A leucine on one of the target's helices lay at the centre of this site, offering a nonpolar surface next to acidic side chains. The target was a putative PIN family toxin component of a toxin-antitoxin system from unclassified Planctomycetota, possibly a single domain of it, and the binder was an 85-residue minibinder.

Target sequence: MGSKVVLDTNVFVSALGWKGASRTIFYKCIEGNLKLFLSMEIFHEIKRVLNYPKLKFSQIEIDEFLDQILEVGCLIENAVKIGIIKDDPSDNKFLECAVTVGADYIISRDIHILKIKEFEGIKIVSPELFVRES

Starting binder sequence: PPPRLRLPAEDRRNVRESQRQLLAARRAGRLSVDELAAALRPYRQLSHEYVDDEEGDGEVEAPASATARLRRIRARTRALLRAKQ

Predicted complex (target, then binder):
């Protein structure tokens, strides 16, 4: 069993839409080489963002991707409240999930999350850094 | 740290079987993705809280309350799947 990871929403979006580090990470989750954790709040945000008209994903693509997430993702109920991200408080849900499960990594493209670098032993890295260092 | 608790063998099998049934219902078009997510979550929570695989290192059996909780979750799964036949 591999490292426990939490992915921010834009990492999922990038994994669906484009080749690159985010897609590599998502495939490692699907293959069982990384243990993917998410909360229902994160799942609902993924679904909402994938449906933004600007992204132009078909409903079939979105549904298949969400089904892949649910096949392997460990959905949990958060046990903690965290409010350290002030600029976009909804982003605290990634920290809450990661602390609840004792994640090894949060993988994110969001500078507000990335600038924390580490929280309670959880490393916060970009997809590109994660792939390069693993 | 306290020893990890392991679900009884029957419960471990039932967790896997119930999730397999939900995923099959989704592939057959009988569940929305939201219904699938909501139904899977309590099983995934149990799998996170307890050792539920055959190769786990939990040597102490989970309390009877874990089995009772699983029974309640499975009853909801059966009701959902019957409603969606």
């Amino acid at each position: 069993m591999g490292s426990k990871v939490v992915l921010d929403t834009n990492v999922f979006v990038s994994a669906l839409g484009w080749k690159g580090a985010s897609r590599t990470i998502f495939y490692k989750c699907i293959e069982g080489n990384l243990k993917l954790f998410l909360s229902m709040e994160i799942f609902h945000e993924i679904k909402r963002v994938l449906n933004y008209p600007k992204l132009k994903f078909s409903q079939i693509e979105i549904d298949e991707f969400l089904d892949q997430i649910l096949e392997v993702g460990c959905l949990i109920e958060n046990a903690v409240k965290i409010g350290i991200i002030k600029d976009d408080p909804s982003d605290n849900k990634f920290l809450e999930c990661a602390v609840t499960v004792g994640a090894d990594y949060i993988i994110s493209r969001d500078i507000h999350i990335l600038k924390i670098k580490e929280f309670e032993g959880i490393k916060i890295v970009s997809p590109e850094l994660f792939v390069r260092e693993s | 740290p306290p020893p990890r608790l392991r679900l009884p063998a029957e419960d471990r099998r039932n967790v896997r079987e119930s999730q397999r049934q939900l995923l099959a219902a989704r592939r057959a078009g009988r569940l929305s993705v939201d219904e699938l997510a909501a139904a899977l979550r309590p099983y995934r929570q149990l799998s996170h809280e307890y050792v539920d695989d055959e190769e786990g290192d939990g040597e102490v059996e989970a309390p009877a309350s874990a089995t009772a909780r699983l029974r309640r979750i499975r009853a909801r799964t059966r009701a959902l799947l019957r409603a969606k036949q």

That leucine, Leu70, was initially covered by Leu36, Ala37 and Leu40 of the binder's second helix, while the first helix met the target's Asp67 and Glu71. All structures and binding effects here were computed, and only experiments could confirm them.

Changing arginine 27 to methionine, in the binder's first helix, made predicted binding far weaker. Arg27 had only grazed the target's Glu71, yet the variant could not be placed with confidence. Positive charge may have helped near this acidic patch, although so faint a contact hardly explained the drop.

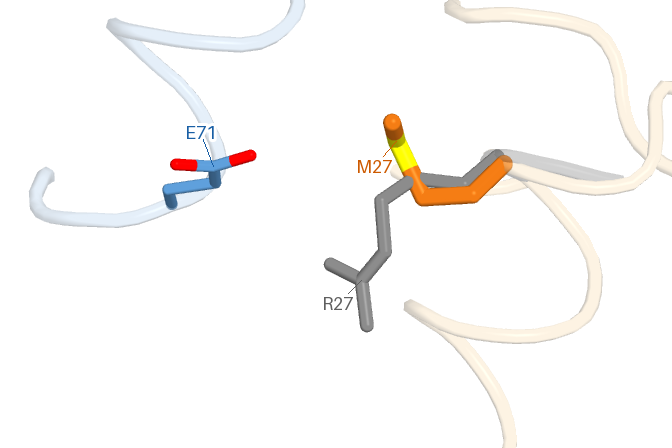
Arginine 27 to methionine, overlaid on the earlier pose near Glu71, with the old side chain gray, the new one orange and target residues blue. Throughout, dashed lines are the polar contacts of just the one model drawn; the text goes by what most predictions agree on, which may be fewer bonds.

With leucine 23 changed to phenylalanine, predicted affinity rose. Leu23 had rested against the target's Glu71, whereas the ring also reached Leu70, probably covering more nonpolar surface. Although the binder's Leu40 lost its own contact with Leu70, this became the working design.

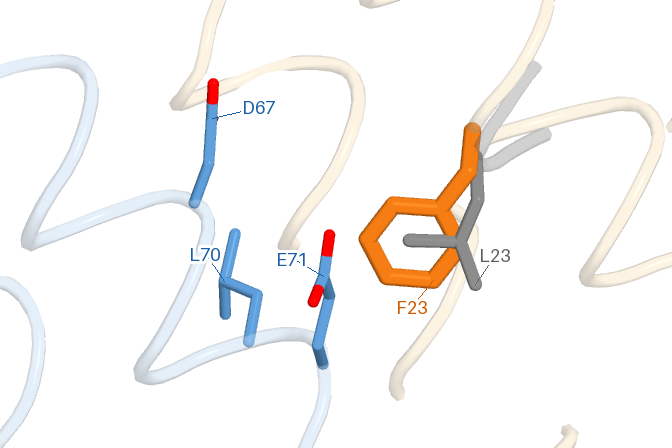
Leucine 23 to phenylalanine, beside target Asp67, Leu70 and Glu71.

Taking phenylalanine 23 to tryptophan left predicted affinity about the same. The larger ring kept both contacts and added the target's Asp67, against which the binder's Arg26 stopped packing, while the binder's Val33 picked up Lys47. These exchanges may have cancelled out, and Phe23 stayed.

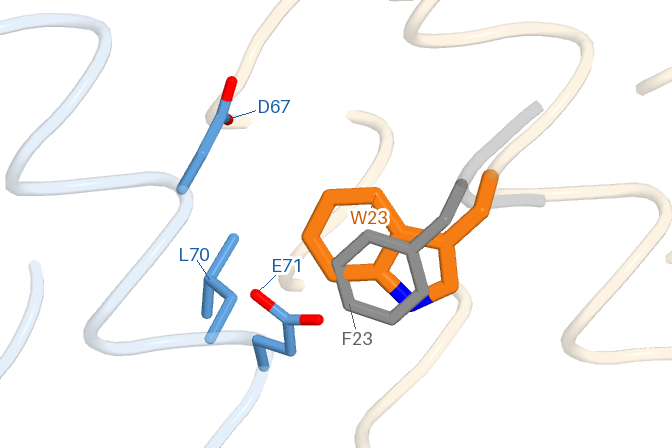
Phenylalanine 23 to tryptophan, beside target Asp67, Leu70 and Glu71.

The substitution of aspartate 34 to proline, in the second helix, was predicted to be very harmful. Asp34 had formed a salt bridge with the target's Lys47, and no reliable binding arrangement emerged without it. Proline removed the charge and also lacked a backbone NH, so this design alone could not separate chemistry from helix geometry.

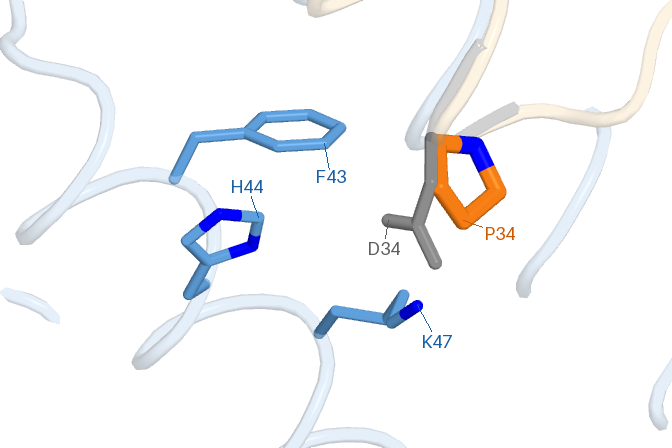
Aspartate 34 to proline, overlaid on the earlier pose near target Phe43, His44 and Lys47.

Next door, changing valine 33 to arginine sent predicted affinity sharply down. Val33 had nestled against the target's Leu66, but the variant's placement was uncertain. A long, charged side chain probably fitted poorly where a compact hydrophobic one had sat.

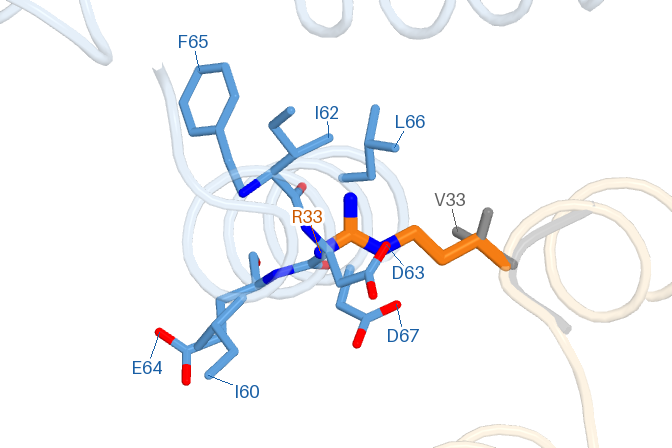
Valine 33 to arginine, overlaid on the earlier pose near target Ile60 and Ile62 through Asp67.

The design changing glutamine 45 to histidine ranked lower. Both of these second-helix side chains allowed a hydrogen bond to the backbone of the target's Glu77, but the packing shifted from Ile76 to Glu77. The flexible glutamine may have followed this target loop better than a rigid ring could.

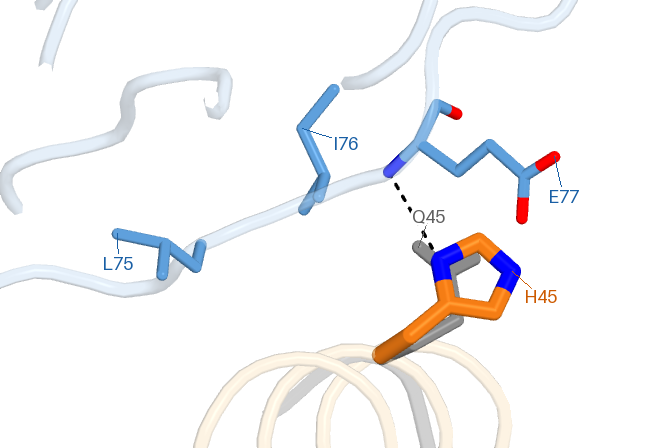
Glutamine 45 to histidine, beside target Leu75, Ile76 and Glu77.

When phenylalanine 23 went to valine, predicted binding was weaker. Valine touched the target's Glu71 but fell short of Leu70. The binder's Leu40 regained Leu70 and its Arg27 formed a salt bridge with Glu71, yet these apparently did not make up for the ring.

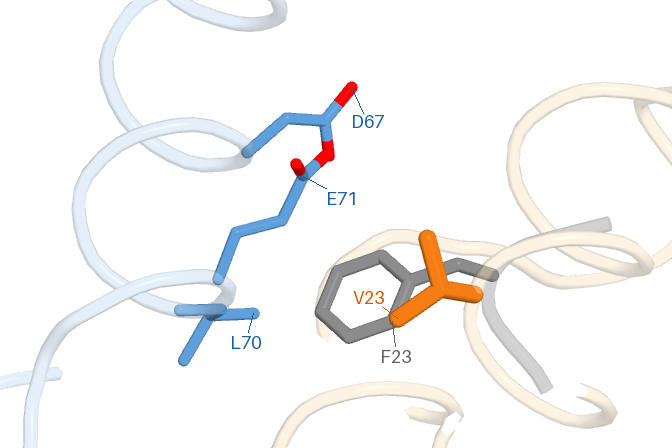
Phenylalanine 23 to valine, beside target Asp67, Leu70 and Glu71.

Changing aspartate 34 to leucine lowered predicted affinity greatly, leaving no trustworthy model of the complex. Leucine generally suits helices but cannot form a salt bridge with the target's Lys47, which suggested that proline's unusual backbone had not been the whole problem.

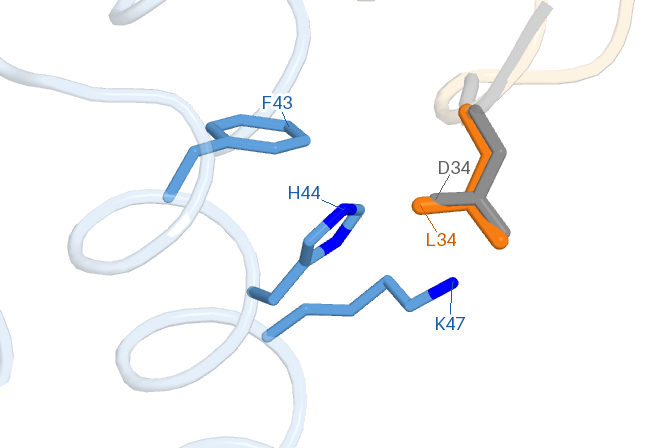
Aspartate 34 to leucine, overlaid on the earlier pose near target Phe43, His44 and Lys47.

With phenylalanine 23 changed to arginine, the design ranked far lower. Arginine still lay against the target's Glu71 and formed a salt bridge with it, but gave up Leu70. An exposed ion pair competes with water, and here it seemed a poor exchange for hydrophobic packing.

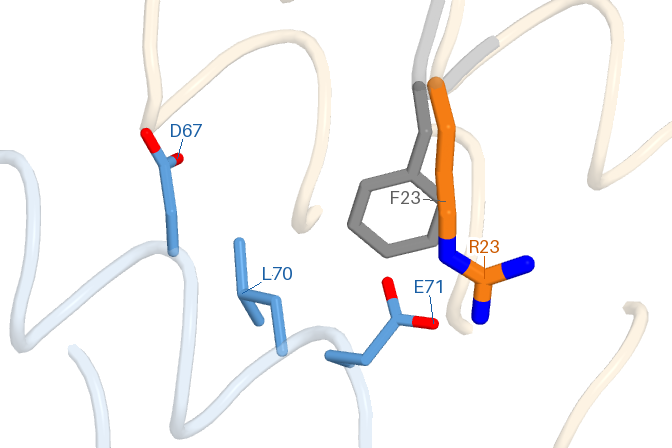
Phenylalanine 23 to arginine, beside target Asp67, Leu70 and Glu71.

The substitution of phenylalanine 23 to lysine was predicted to be harmful, though less so than arginine. Lysine likewise paired with the target's Glu71 and missed Leu70, while the binder's Val33 gained contact with Lys47. The contacts did not clearly explain the gap between the two basic residues, but every side chain here that missed Leu70 ranked below phenylalanine.

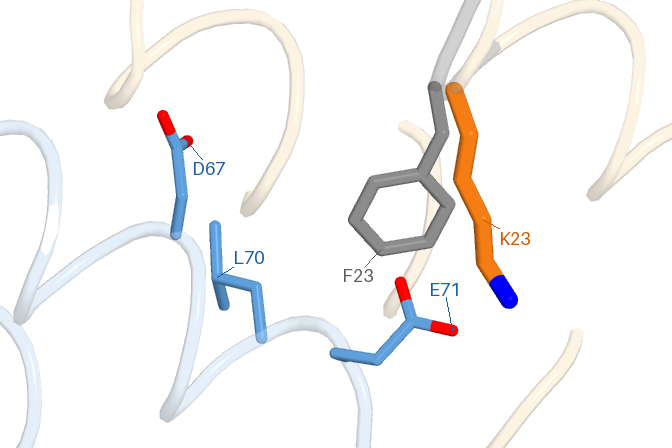
Phenylalanine 23 to lysine, beside target Asp67, Leu70 and Glu71.

On changing arginine 44 to valine, in the second helix, predicted affinity fell. Valine preserved the packing on the target's Cys74 and Leu75 but lost the hydrogen bonds to the backbone of Leu70 and Gly73. Carbonyls at the end of a helix often lack partners, and the long arginine was probably well suited to satisfying them.

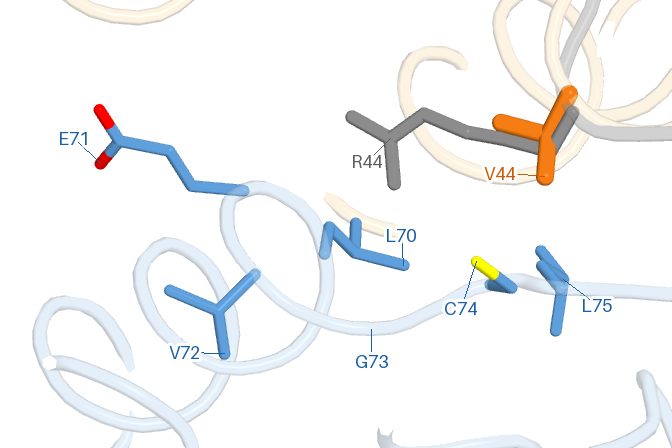
Arginine 44 to valine, beside the target stretch from Leu70 to Leu75.

Changing aspartate 34 to serine made predicted binding much weaker, and again the binder found no dependable position. Even a small polar residue could not stand in for aspartate. What proline, leucine and serine had in common was the lack of a negative charge, pointing to the salt bridge with the target's Lys47 as a likely anchor.

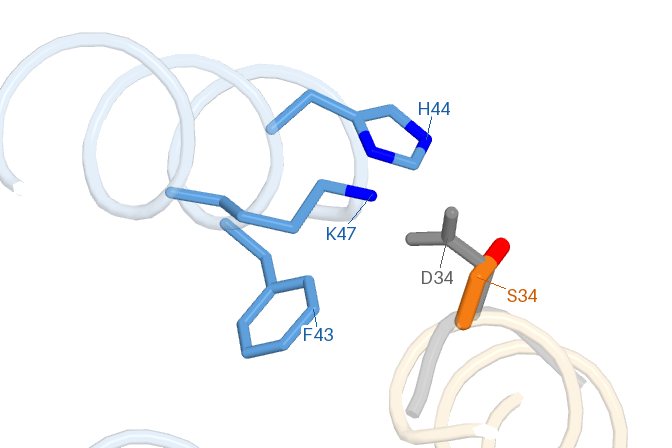
Aspartate 34 to serine, overlaid on the earlier pose near target Phe43, His44 and Lys47.

With arginine 41 changed to glutamine, in the second helix, predicted affinity was higher. Glutamine kept the packing on the target's Met40 and Leu75 while giving up a salt bridge with Glu77. A shorter, neutral side chain may have been easier to accommodate against those nonpolar residues, though the contacts alone did not explain the gain. Gln41 joined Phe23 in the working design.

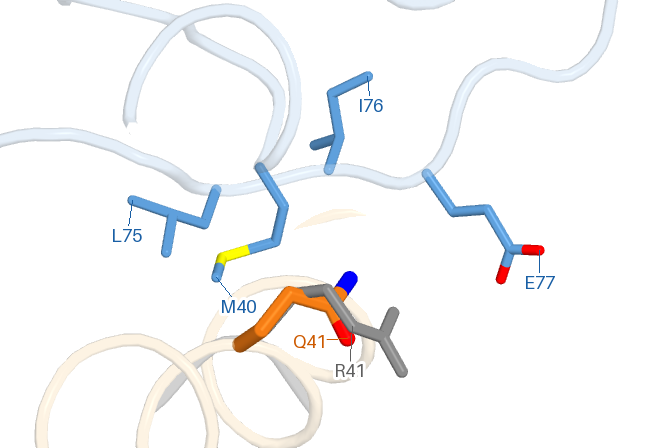
Arginine 41 to glutamine, beside target Met40, Leu75, Ile76 and Glu77.

The substitution of asparagine 14 to arginine was predicted to be harmless but brought no clear benefit. Neither side chain made lasting contact with the target from this part of the first helix, and Asn14 was retained.

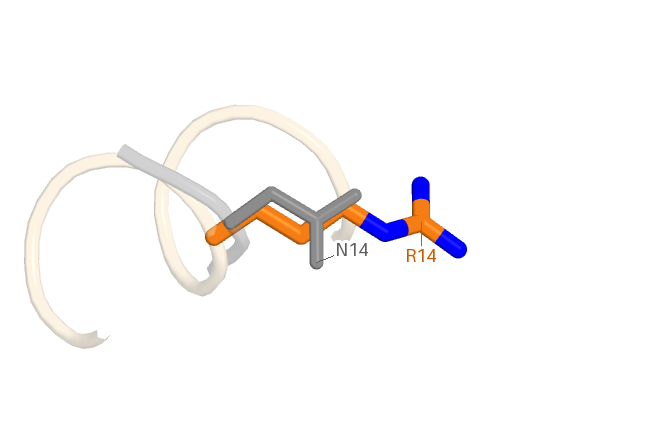
Asparagine 14 to arginine, with no target residue close enough to draw.

Changing valine 60 to glutamate left the ranking essentially unchanged. This binder loop position had no persistent target contact before or after, so the new charge presumably had little to act on. Val60 stayed.

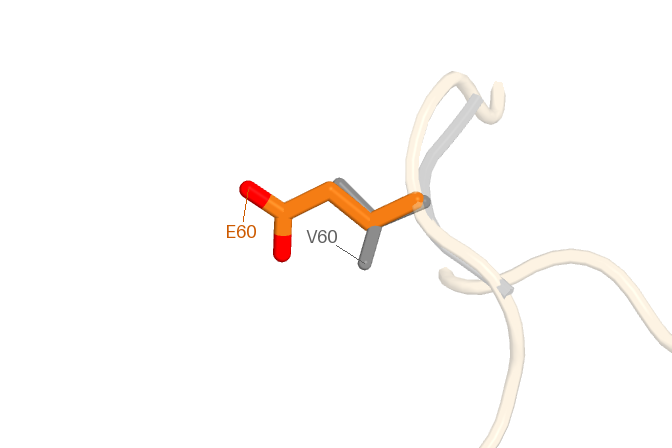
Valine 60 to glutamate, with no target residue close enough to draw.

When glutamine 41 went to glutamate, predicted affinity was lower. The similarly shaped side chain still lay against the target's Met40 and Leu75, but brought negative charge close to Glu77. Repulsion was a likely cause, and glutamine had now outranked both a basic and an acidic residue here.

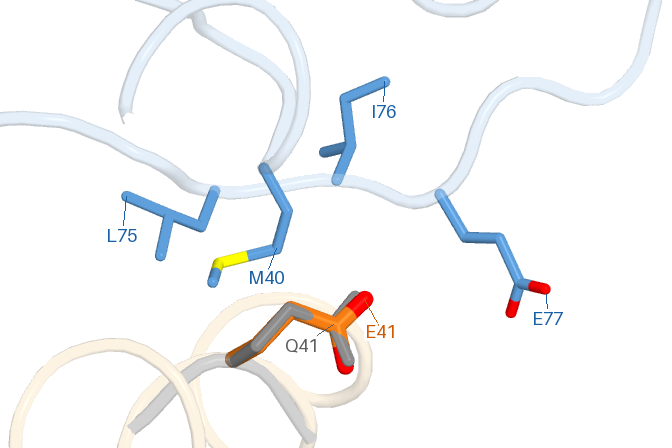
Glutamine 41 to glutamate, beside target Met40, Leu75, Ile76 and Glu77.

The best design overall carried leucine 23 to phenylalanine and arginine 41 to glutamine. It ranked far higher than the start, and its interface was predicted with confidence.

Final binder sequence: PPPRLRLPAEDRRNVRESQRQLFAARRAGRLSVDELAAALQPYRQLSHEYVDDEEGDGEVEAPASATARLRRIRARTRALLRAKQ

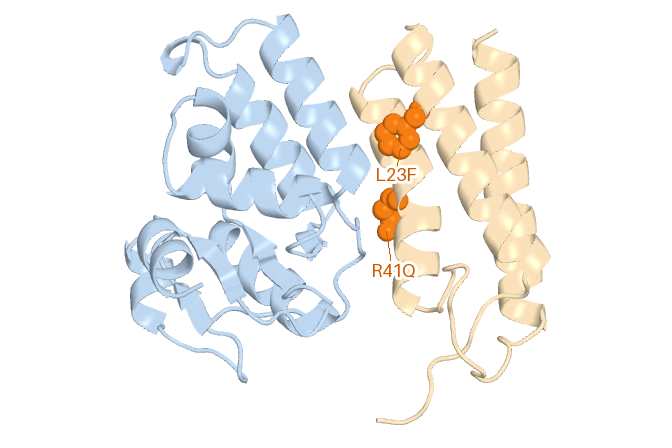
The final complex, with the target pale blue, the binder pale orange and the side chains that differ from the start as orange spheres.

The predictions favored a binder that covered the target's Leu70, using an aromatic ring at position 23 alongside Leu36, Ala37 and Leu40. Around that core, they favored compact, nonpolar Val33 against Leu66, acidic Asp34 facing Lys47, and neutral Gln41 over Met40 and Leu75. Arg44 and Gln45 supplied hydrogen bonds to the target's backbone, and Arg27 was worth keeping despite its faint contact. The binder's Arg26 paired with Asp63 and Asp67, and its His48 lay against Phe37, Cys74, Ile76 and Val101, although neither position was varied.

The predictions argued against small or basic side chains at binder position 23, methionine at 27, arginine at 33, loss of the acid at 34, either charge at 41, valine at 44 and histidine at 45. Salt bridges had to be judged individually: the one to the target's Lys47 appeared critical, whereas pairing with Glu71 from position 23 or with Glu77 from position 41 ranked below uncharged packing.